# Side-chain substitutions in a minibinder for a peptidyl-prolyl cis-trans isomerase

## The starting design

The starting design is a helical, 75-residue minibinder modelled against a peptidyl-prolyl cis-trans isomerase. All structures and outcomes here are computed predictions, with no experimental testing behind them.

Target sequence: MANVYFEISVDNLPAGRISFKLWDDVVPITARNFRELATGQNGFGYQGSVIHRAIPGFMVQGGDFVTGTGVGGKSIYGAKFKDENLSQKHDRPYLLSMANTGRDTNSSQFLITTAAAEWLDGKHVLFGEVVEGEALIRRIESYGNKAGVISRRVVVTRSGAL

Starting binder sequence: MTKEELKQALILAMLQSEEYKAEEIFNMTDEELDKILEEFDKFAKEKGKDAEKYFKEGPYPGEQFREFKKWKKEQ

Folding the sequences together gives this model.
């Protein structure tokens, strides 16, 4: 299946591309949601959305294209969808995982690890990995703090499938 | 888990619980966070775990913190 890309701006200046390989064979439902939100083929998705949270040494988080703050989002299936597969381990940086607010609350928000985060195992659906843009992710990470407040405006200016 | 990883897990739980805004957590001192972590560890020990084990084996992060707050009100 096609990889997903995000074109990123930082404070309205082009900053580069992040690309993801999705694990369609392990998590087809979750991967489809992310891919179709990236292409925008259902009339909504990640283009124009922000990275709203970054915690150095842990992860960066985005995908709330509804509110931009982390309290919103929606999936291609409805407001929320079930945890598809919780067997994968958050054992390294640059993994792509669903953010959530509890069991079966996946919508559109995602996180990208910047370190192993094994306390997320069994609770967050891992569904892919970064294949391009690790340095850009480290740059975005550096704009965060211990509470996840991000000091720069980081925007997914374009997104799609490759 | 290191002490920094325990704090990161605690902060995620606090944020996911929706009982704190990020700004409120940012304004907490390290000492305030350490105290919350110590109380969380006591809560976890009453369930037969320590903080690390509860973060890894317990419910989803938001629920972890909401259960802790419920326990704390009952103290």
């Amino acid at each position: 299946m096609a990889n997903v890309y995000f074109e990123i701006s930082v404070d309205n200046l082009p900053a580069g591309r992040i690309s993801f390989k999705l694990w369609d064979d392990v998590v087809p439902i979750t991967a489809r949601n992310f891919r179709e939100l990236a292409t925008g083929q259902n009339g909504f998705g990640y283009q124009g959305s922000v990275i709203h949270r970054a915690i150095p040494g842990f992860m960066v988080q985005g995908g709330d294209f509804v509110t931009g703050t982390g309290v919103g989002g929606k999936s291609i299936y409805g407001a929320k969808f079930k945890d598809e597969n919780l067997s994968q381990k958050h054992d390294r940086p640059y993994l792509l995982s669903m953010a959530n607010t509890g069991r079966d609350t996946n919508s559109s928000q995602f996180l990208i690890t910047t370190a192993a985060a094994e306390w997320l195992d069994g609770k967050h659906v891992l569904f892919g990995e970064v294949v391009e843009g690790e340095a850009l992710i480290r740059r975005i990470e550096s704009y965060g703090n211990k509470a996840g407040v991000i000091s720069r405006r980081v925007v997914v200016t374009r997104s799609g499938a490759l | 888990m290191t002490k920094e990883e325990l704090k990161q897990a605690l902060i995620l739980a606090m944020l996911q619980s929706e009982e704190y805004k990020a700004e409120e957590i940012f304004n907490m001192t390290d000492e305030e966070l350490d105290k919350i972590l110590e109380e969380f560890d006591k809560f976890a020990k009453e369930k037969g775990k320590d903080a690390e084990k509860y973060f890894k084996e317990g419910p989803y992060p938001g629920e972890q913190f909401r259960e802790f707050k419920k326990w704390k009100k009952e103290q």

The binder's first helix lies across target W119, F58 and R53. Its second helix and the following residues meet the target's N145–A147 loop. Further along, the binder's backbone hydrogen-bonds to target K123, and its Y60 sits against target N100, G102 and R103.

Each design is built from, and compared with, the reference: the best design so far, initially the starting one. Substitutions always refer to the binder.

## Design 1: F26W

F26, in helix 2, rests against target N145. With tryptophan, the predicted effect is neutral. The larger ring also reaches target K146, to no evident benefit, and the reference stands.

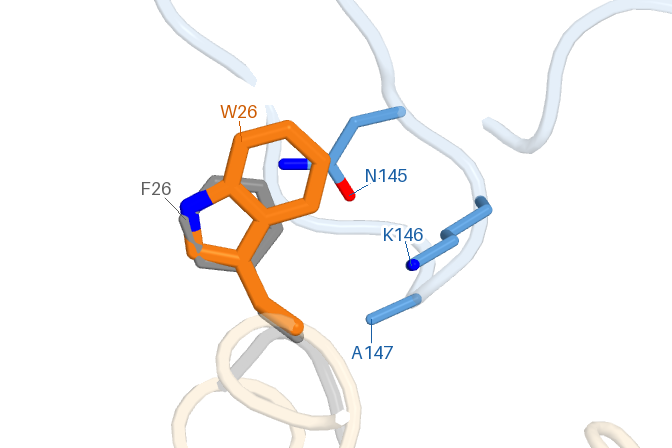
F26W near target N145, K146 and A147, with the old side chain gray, the new one orange and target residues blue. Throughout, dashed lines are the polar contacts of just the one model drawn; a bond that most other predictions lack is treated as absent in the text.

## Design 2: E5R and E18P

E5, in helix 1, lies against target W119, while loop residue E18 grazes target T101. The pair matches the reference and is not retained. R5 adds hydrogen bonds to the backbone of target G57 and A116, but binder D30 loses its salt bridge to target K146. P18 makes no lasting contact.

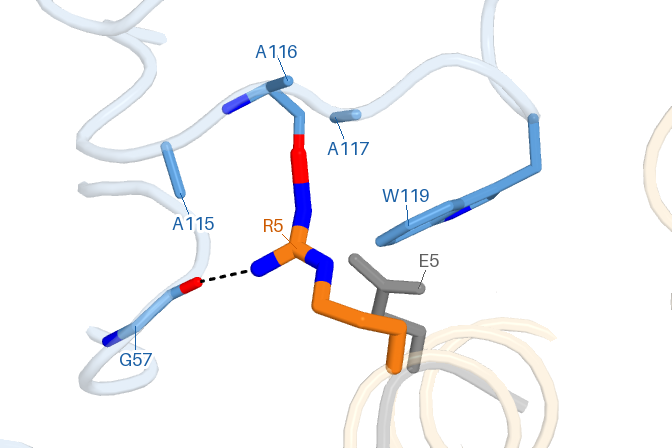
E5R beside target G57, A116 and W119.

## Design 3: Q8I and Q64W

Q8, in helix 1, touches target F58 and W119; Q64, in helix 5, brushes target K123. The design performs level with the reference and is set aside. I8 keeps the same aromatic neighbours, and W64 finds no steady partner.

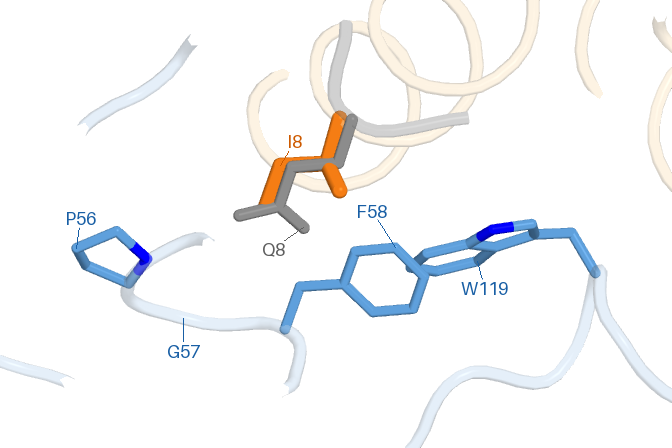
Q8I beside target F58 and W119.

## Design 4: L33I and K56E

L33, in helix 3, contacts target K146. K56, in helix 4, leans on target W119 and hydrogen-bonds through its backbone to target K123. This design underperforms severely in silico and is discarded. No reliable binding arrangement emerges. Repulsion between E56 and target E118 is plausible, but this design cannot separate the two substitutions.

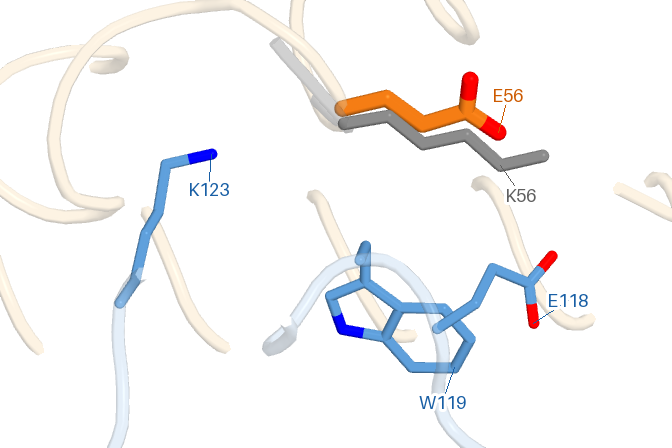
K56E near target E118, W119 and K123.

## Design 5: E5K

E5, against target W119, now becomes lysine. The design outperforms the reference in silico and replaces it. K5 preserves that contact, hydrogen-bonds to the backbone of target A116 and forms a salt bridge with target E118. The bridge probably matters, since arginine did not form it in design 2.

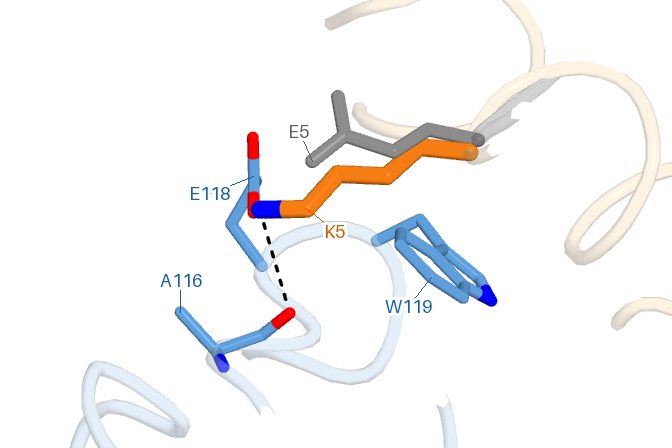
E5K beside target A116, E118 and W119.

## Design 6: E24D and F26W

In helix 2, E24 has no steady target partner, whereas F26 touches target N145. The predicted effect is negligible, and neither substitution is kept. D24 remains unengaged, and W26 again extends to target K146.

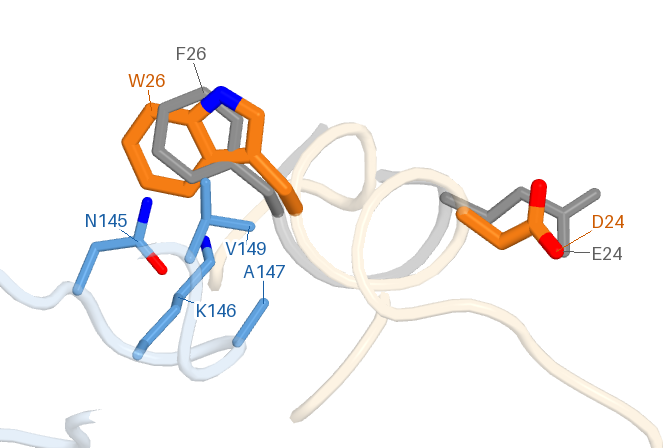
E24D and F26W near target N145, K146 and V149.

## Design 7: Y60G

Loop residue Y60 hydrogen-bonds to target D83 and nestles among target N100, G102, R103 and K123. The predicted effect of glycine is strongly negative, so tyrosine stays. The complex can no longer be modelled with confidence, suggesting that the ring and its hydroxyl anchor this loop.

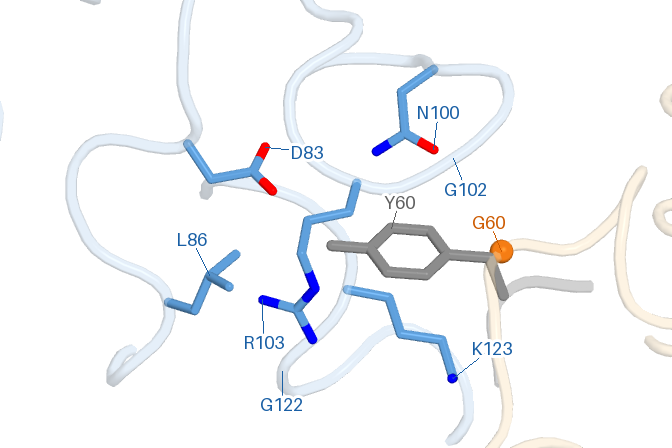
Y60G amid target D83, N100, R103 and K123.

## Design 8: Q16W

Q16, in helix 1, hydrogen-bonds to the backbone of target N100 and touches target T101. Tryptophan underperforms in silico and is dropped. It contacts target H124 instead, while binder Q8 leaves target F58. The bulky ring may suit this largely polar spot poorly.

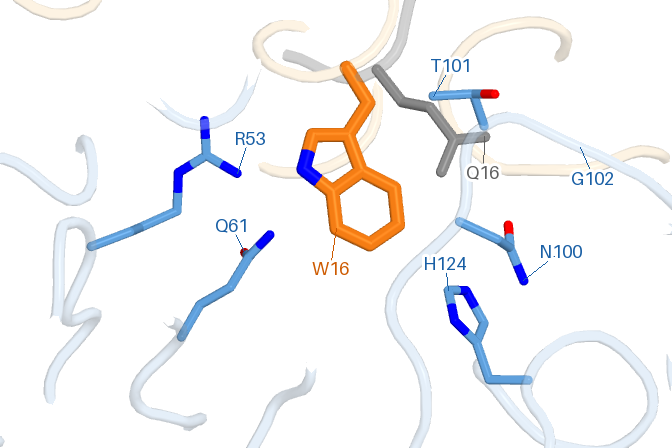
Q16W near target N100, T101 and H124.

## Design 9: T29D

Loop residue T29 skims target K146. Aspartate leaves the prediction essentially unchanged and is not adopted. Despite its complementary charge, it too stays at the fringe of the lysine.

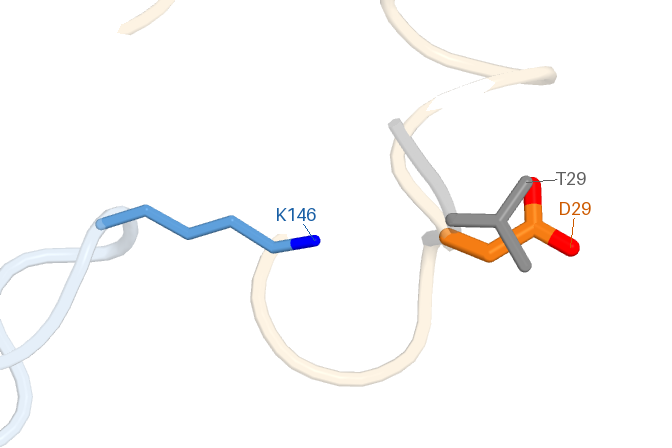
T29D near target K146.

## Design 10: M28F

Loop residue M28 hydrogen-bonds through its backbone to target K146. Phenylalanine performs comparably, so the reference remains. The bond persists, as expected for an interaction that does not use the side chain.

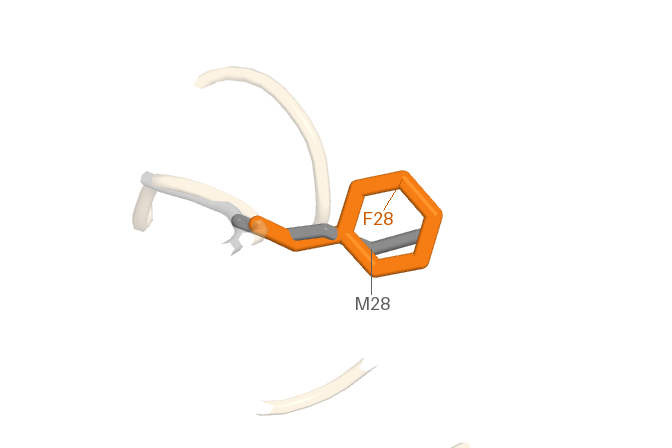
M28F, with no target residue close enough to be drawn.

## Design 11: L12F and Q16E

In helix 1, L12 rests on target F58, and Q16 meets target N100 and T101. The pair outperforms the reference by a wide margin in silico, and both substitutions carry forward. F12 spans target F58 and L120, while E16 trades glutamine's contacts for a salt bridge with target R53. Fuller hydrophobic packing and charge pairing could each contribute; neither substitution is tested alone.

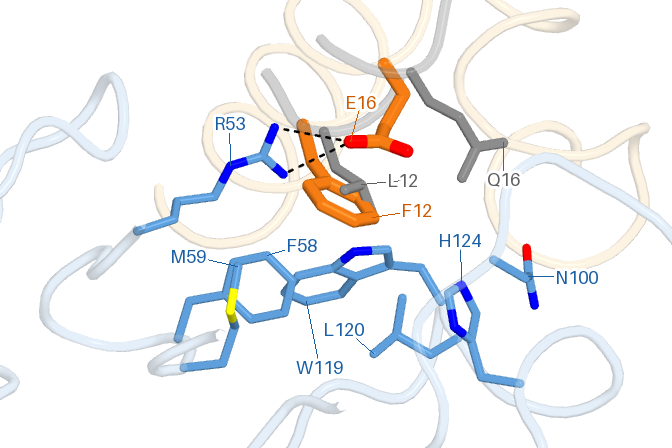
L12F and Q16E near target R53, F58 and L120.

## Design 12: L15Y

L15, in helix 1, now touches target A147. With tyrosine, the predicted effect is sharply negative, and leucine is kept. Y15 lies against target R53, and binder Y60 loses a recently gained hydrogen bond to the backbone of target K123. The ring may be too large here, although the contacts do not explain so steep a decline.

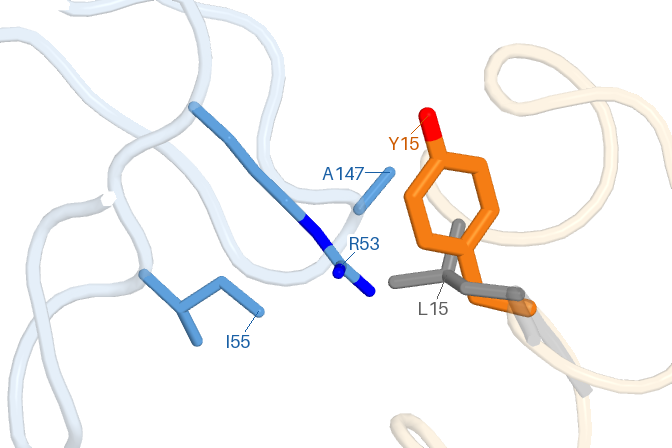
L15Y near target R53, I55 and A147.

## Design 13: F26Y

F26 touches target N145 and now also forms a backbone hydrogen bond to target K146. Tyrosine is on a par with the reference and is not retained. Both contacts survive, and the hydroxyl finds no new partner.

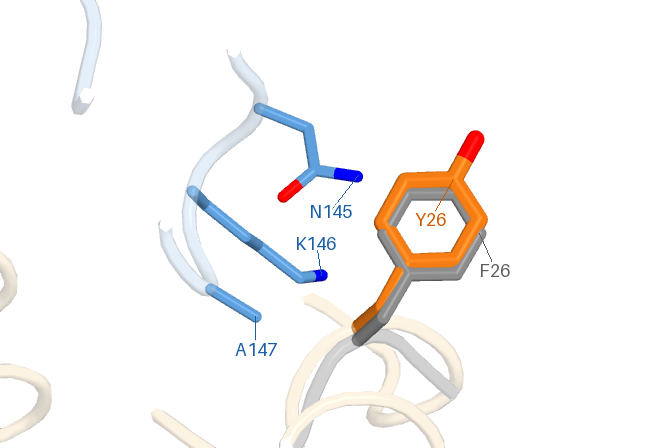
F26Y beside target N145, K146 and A147.

## Design 14: I11S and I25F

I11, in helix 1, lies along target K146; I25, in helix 2, touches target A147. Together the substitutions underperform badly in silico and are abandoned. S11 loses contact, while F25 meets both target residues. Lost nonpolar packing at position 11, crowding at 25, or both could be responsible.

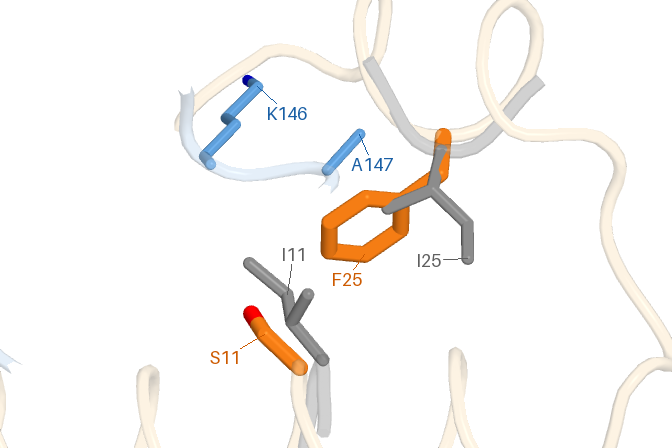
I11S and I25F near target K146 and A147.

## Design 15: F26E

F26, still beside target N145 and backbone-bonded to target K146, becomes glutamate. The predicted effect is positive, making this the new reference. E26 keeps those contacts, hydrogen-bonds to target N145 and reaches target V149. A flexible polar side chain apparently complements the asparagine better than any ring tried.

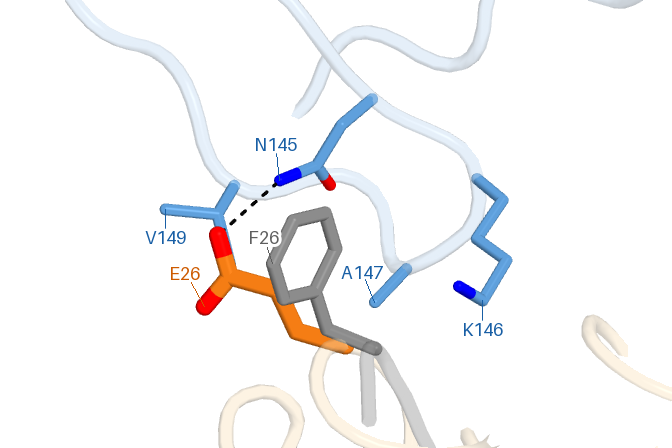
F26E beside target N145, K146 and V149.

## Design 16: E26Q

E26 engages target N145, K146 and V149. Glutamine makes no appreciable difference in silico, and glutamate stays. Q26 retains only the hydrogen bond to target N145, suggesting that this bond matters more than the charge.

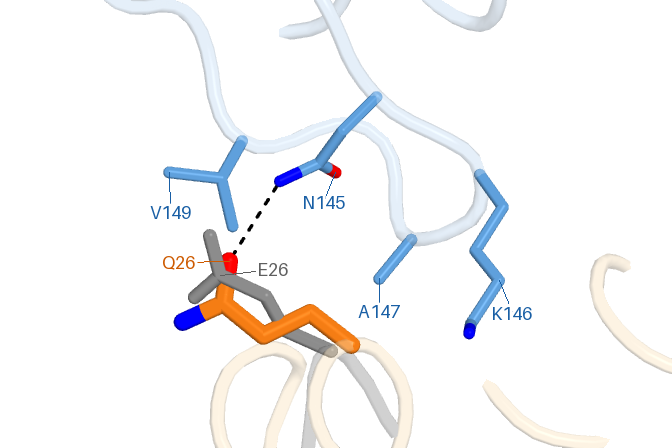
E26Q beside target N145, K146 and V149.

## Design 17: Q8A and E16T

Q8 now hydrogen-bonds to the backbone of target P56 and G57 and touches target W119; E16 pairs with target R53. The predicted effect is neutral, leaving the reference in place. A8 touches target F58, and T16 only grazes target N100 and T101. The lost bonds may be dispensable, or offset as binder F12 reaches target H124 and binder D30 pairs with target K146.

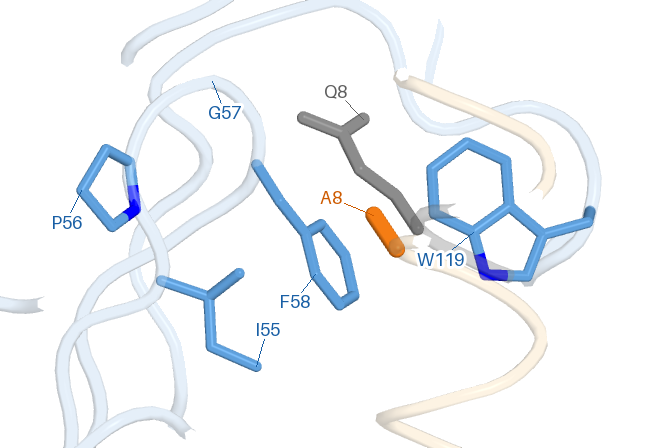
Q8A near target P56, G57, F58 and W119.

## Design 18: G58D

Loop residue G58 makes a backbone hydrogen bond to target K123. Aspartate underperforms in silico and is not kept. D58 gains a salt bridge with target R103 but loses the backbone bond, which binder E57 takes up. The loop may depend on a shape that glycine adopts more easily.

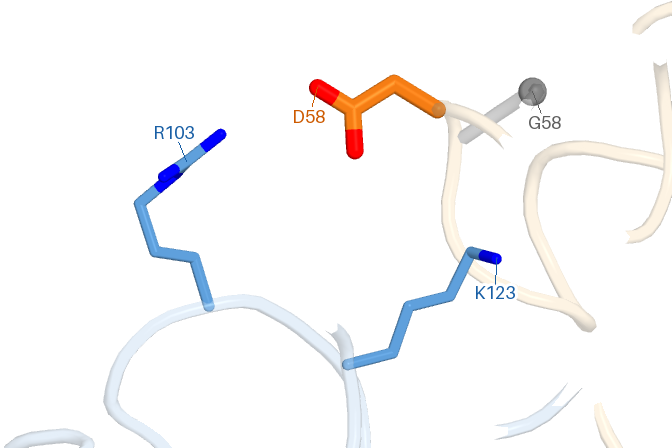
G58D near target R103 and K123.

## Design 19: L33I

L33 contacts target K146. Isoleucine alone performs much like the reference, which is retained. The contact disappears at little cost, pointing to K56E as the likelier problem in design 4, although the surrounding sequence has since changed.

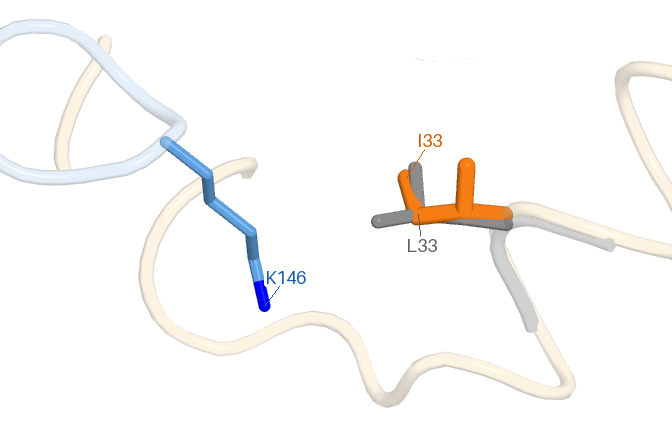
L33I near target K146.

## The final design

Design 15 is the best overall, combining E5K, L12F, Q16E and F26E. It far outperforms the starting design in silico, and its interface is modelled with confidence.

Final binder sequence: MTKEKLKQALIFAMLESEEYKAEEIENMTDEELDKILEEFDKFAKEKGKDAEKYFKEGPYPGEQFREFKKWKKEQ

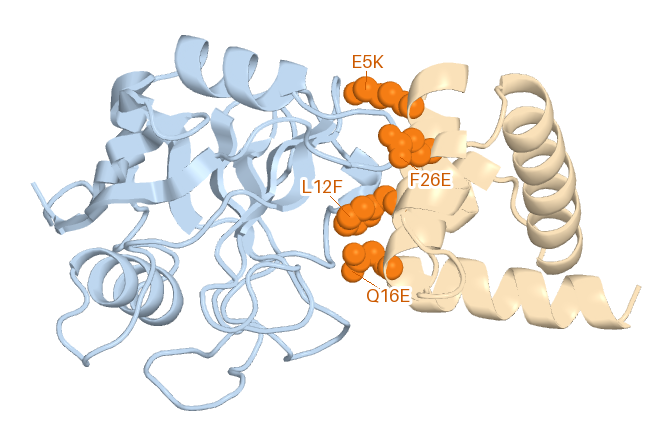
The final complex, with the target pale blue, the binder pale orange and side chains that differ from the start as orange spheres.

## What this target wants from a binder

Along helix 1, the predictions favor lysine at position 5, pairing with target E118 beside W119. They also favor phenylalanine at 12, over target F58 and L120, together with glutamate at 16, facing target R53, although that salt bridge may not be essential.

At the target's N145–A147 loop, they favor a polar hydrogen-bonding side chain, glutamate or glutamine, at binder position 26, and retaining the aliphatic I11, L15 and I25. Around target K123, they favor keeping binder K56, G58 and especially Y60. Binder positions 24, 28, 29 and 33 tolerate the substitutions tried.

The predictions disfavor stripping away the side chain at 60, placing tyrosine at 15 or tryptophan at 16, combining I11S with I25F, and introducing an acid at 58 or, probably, 56. An added contact, even a salt bridge, does not by itself ensure better predicted binding.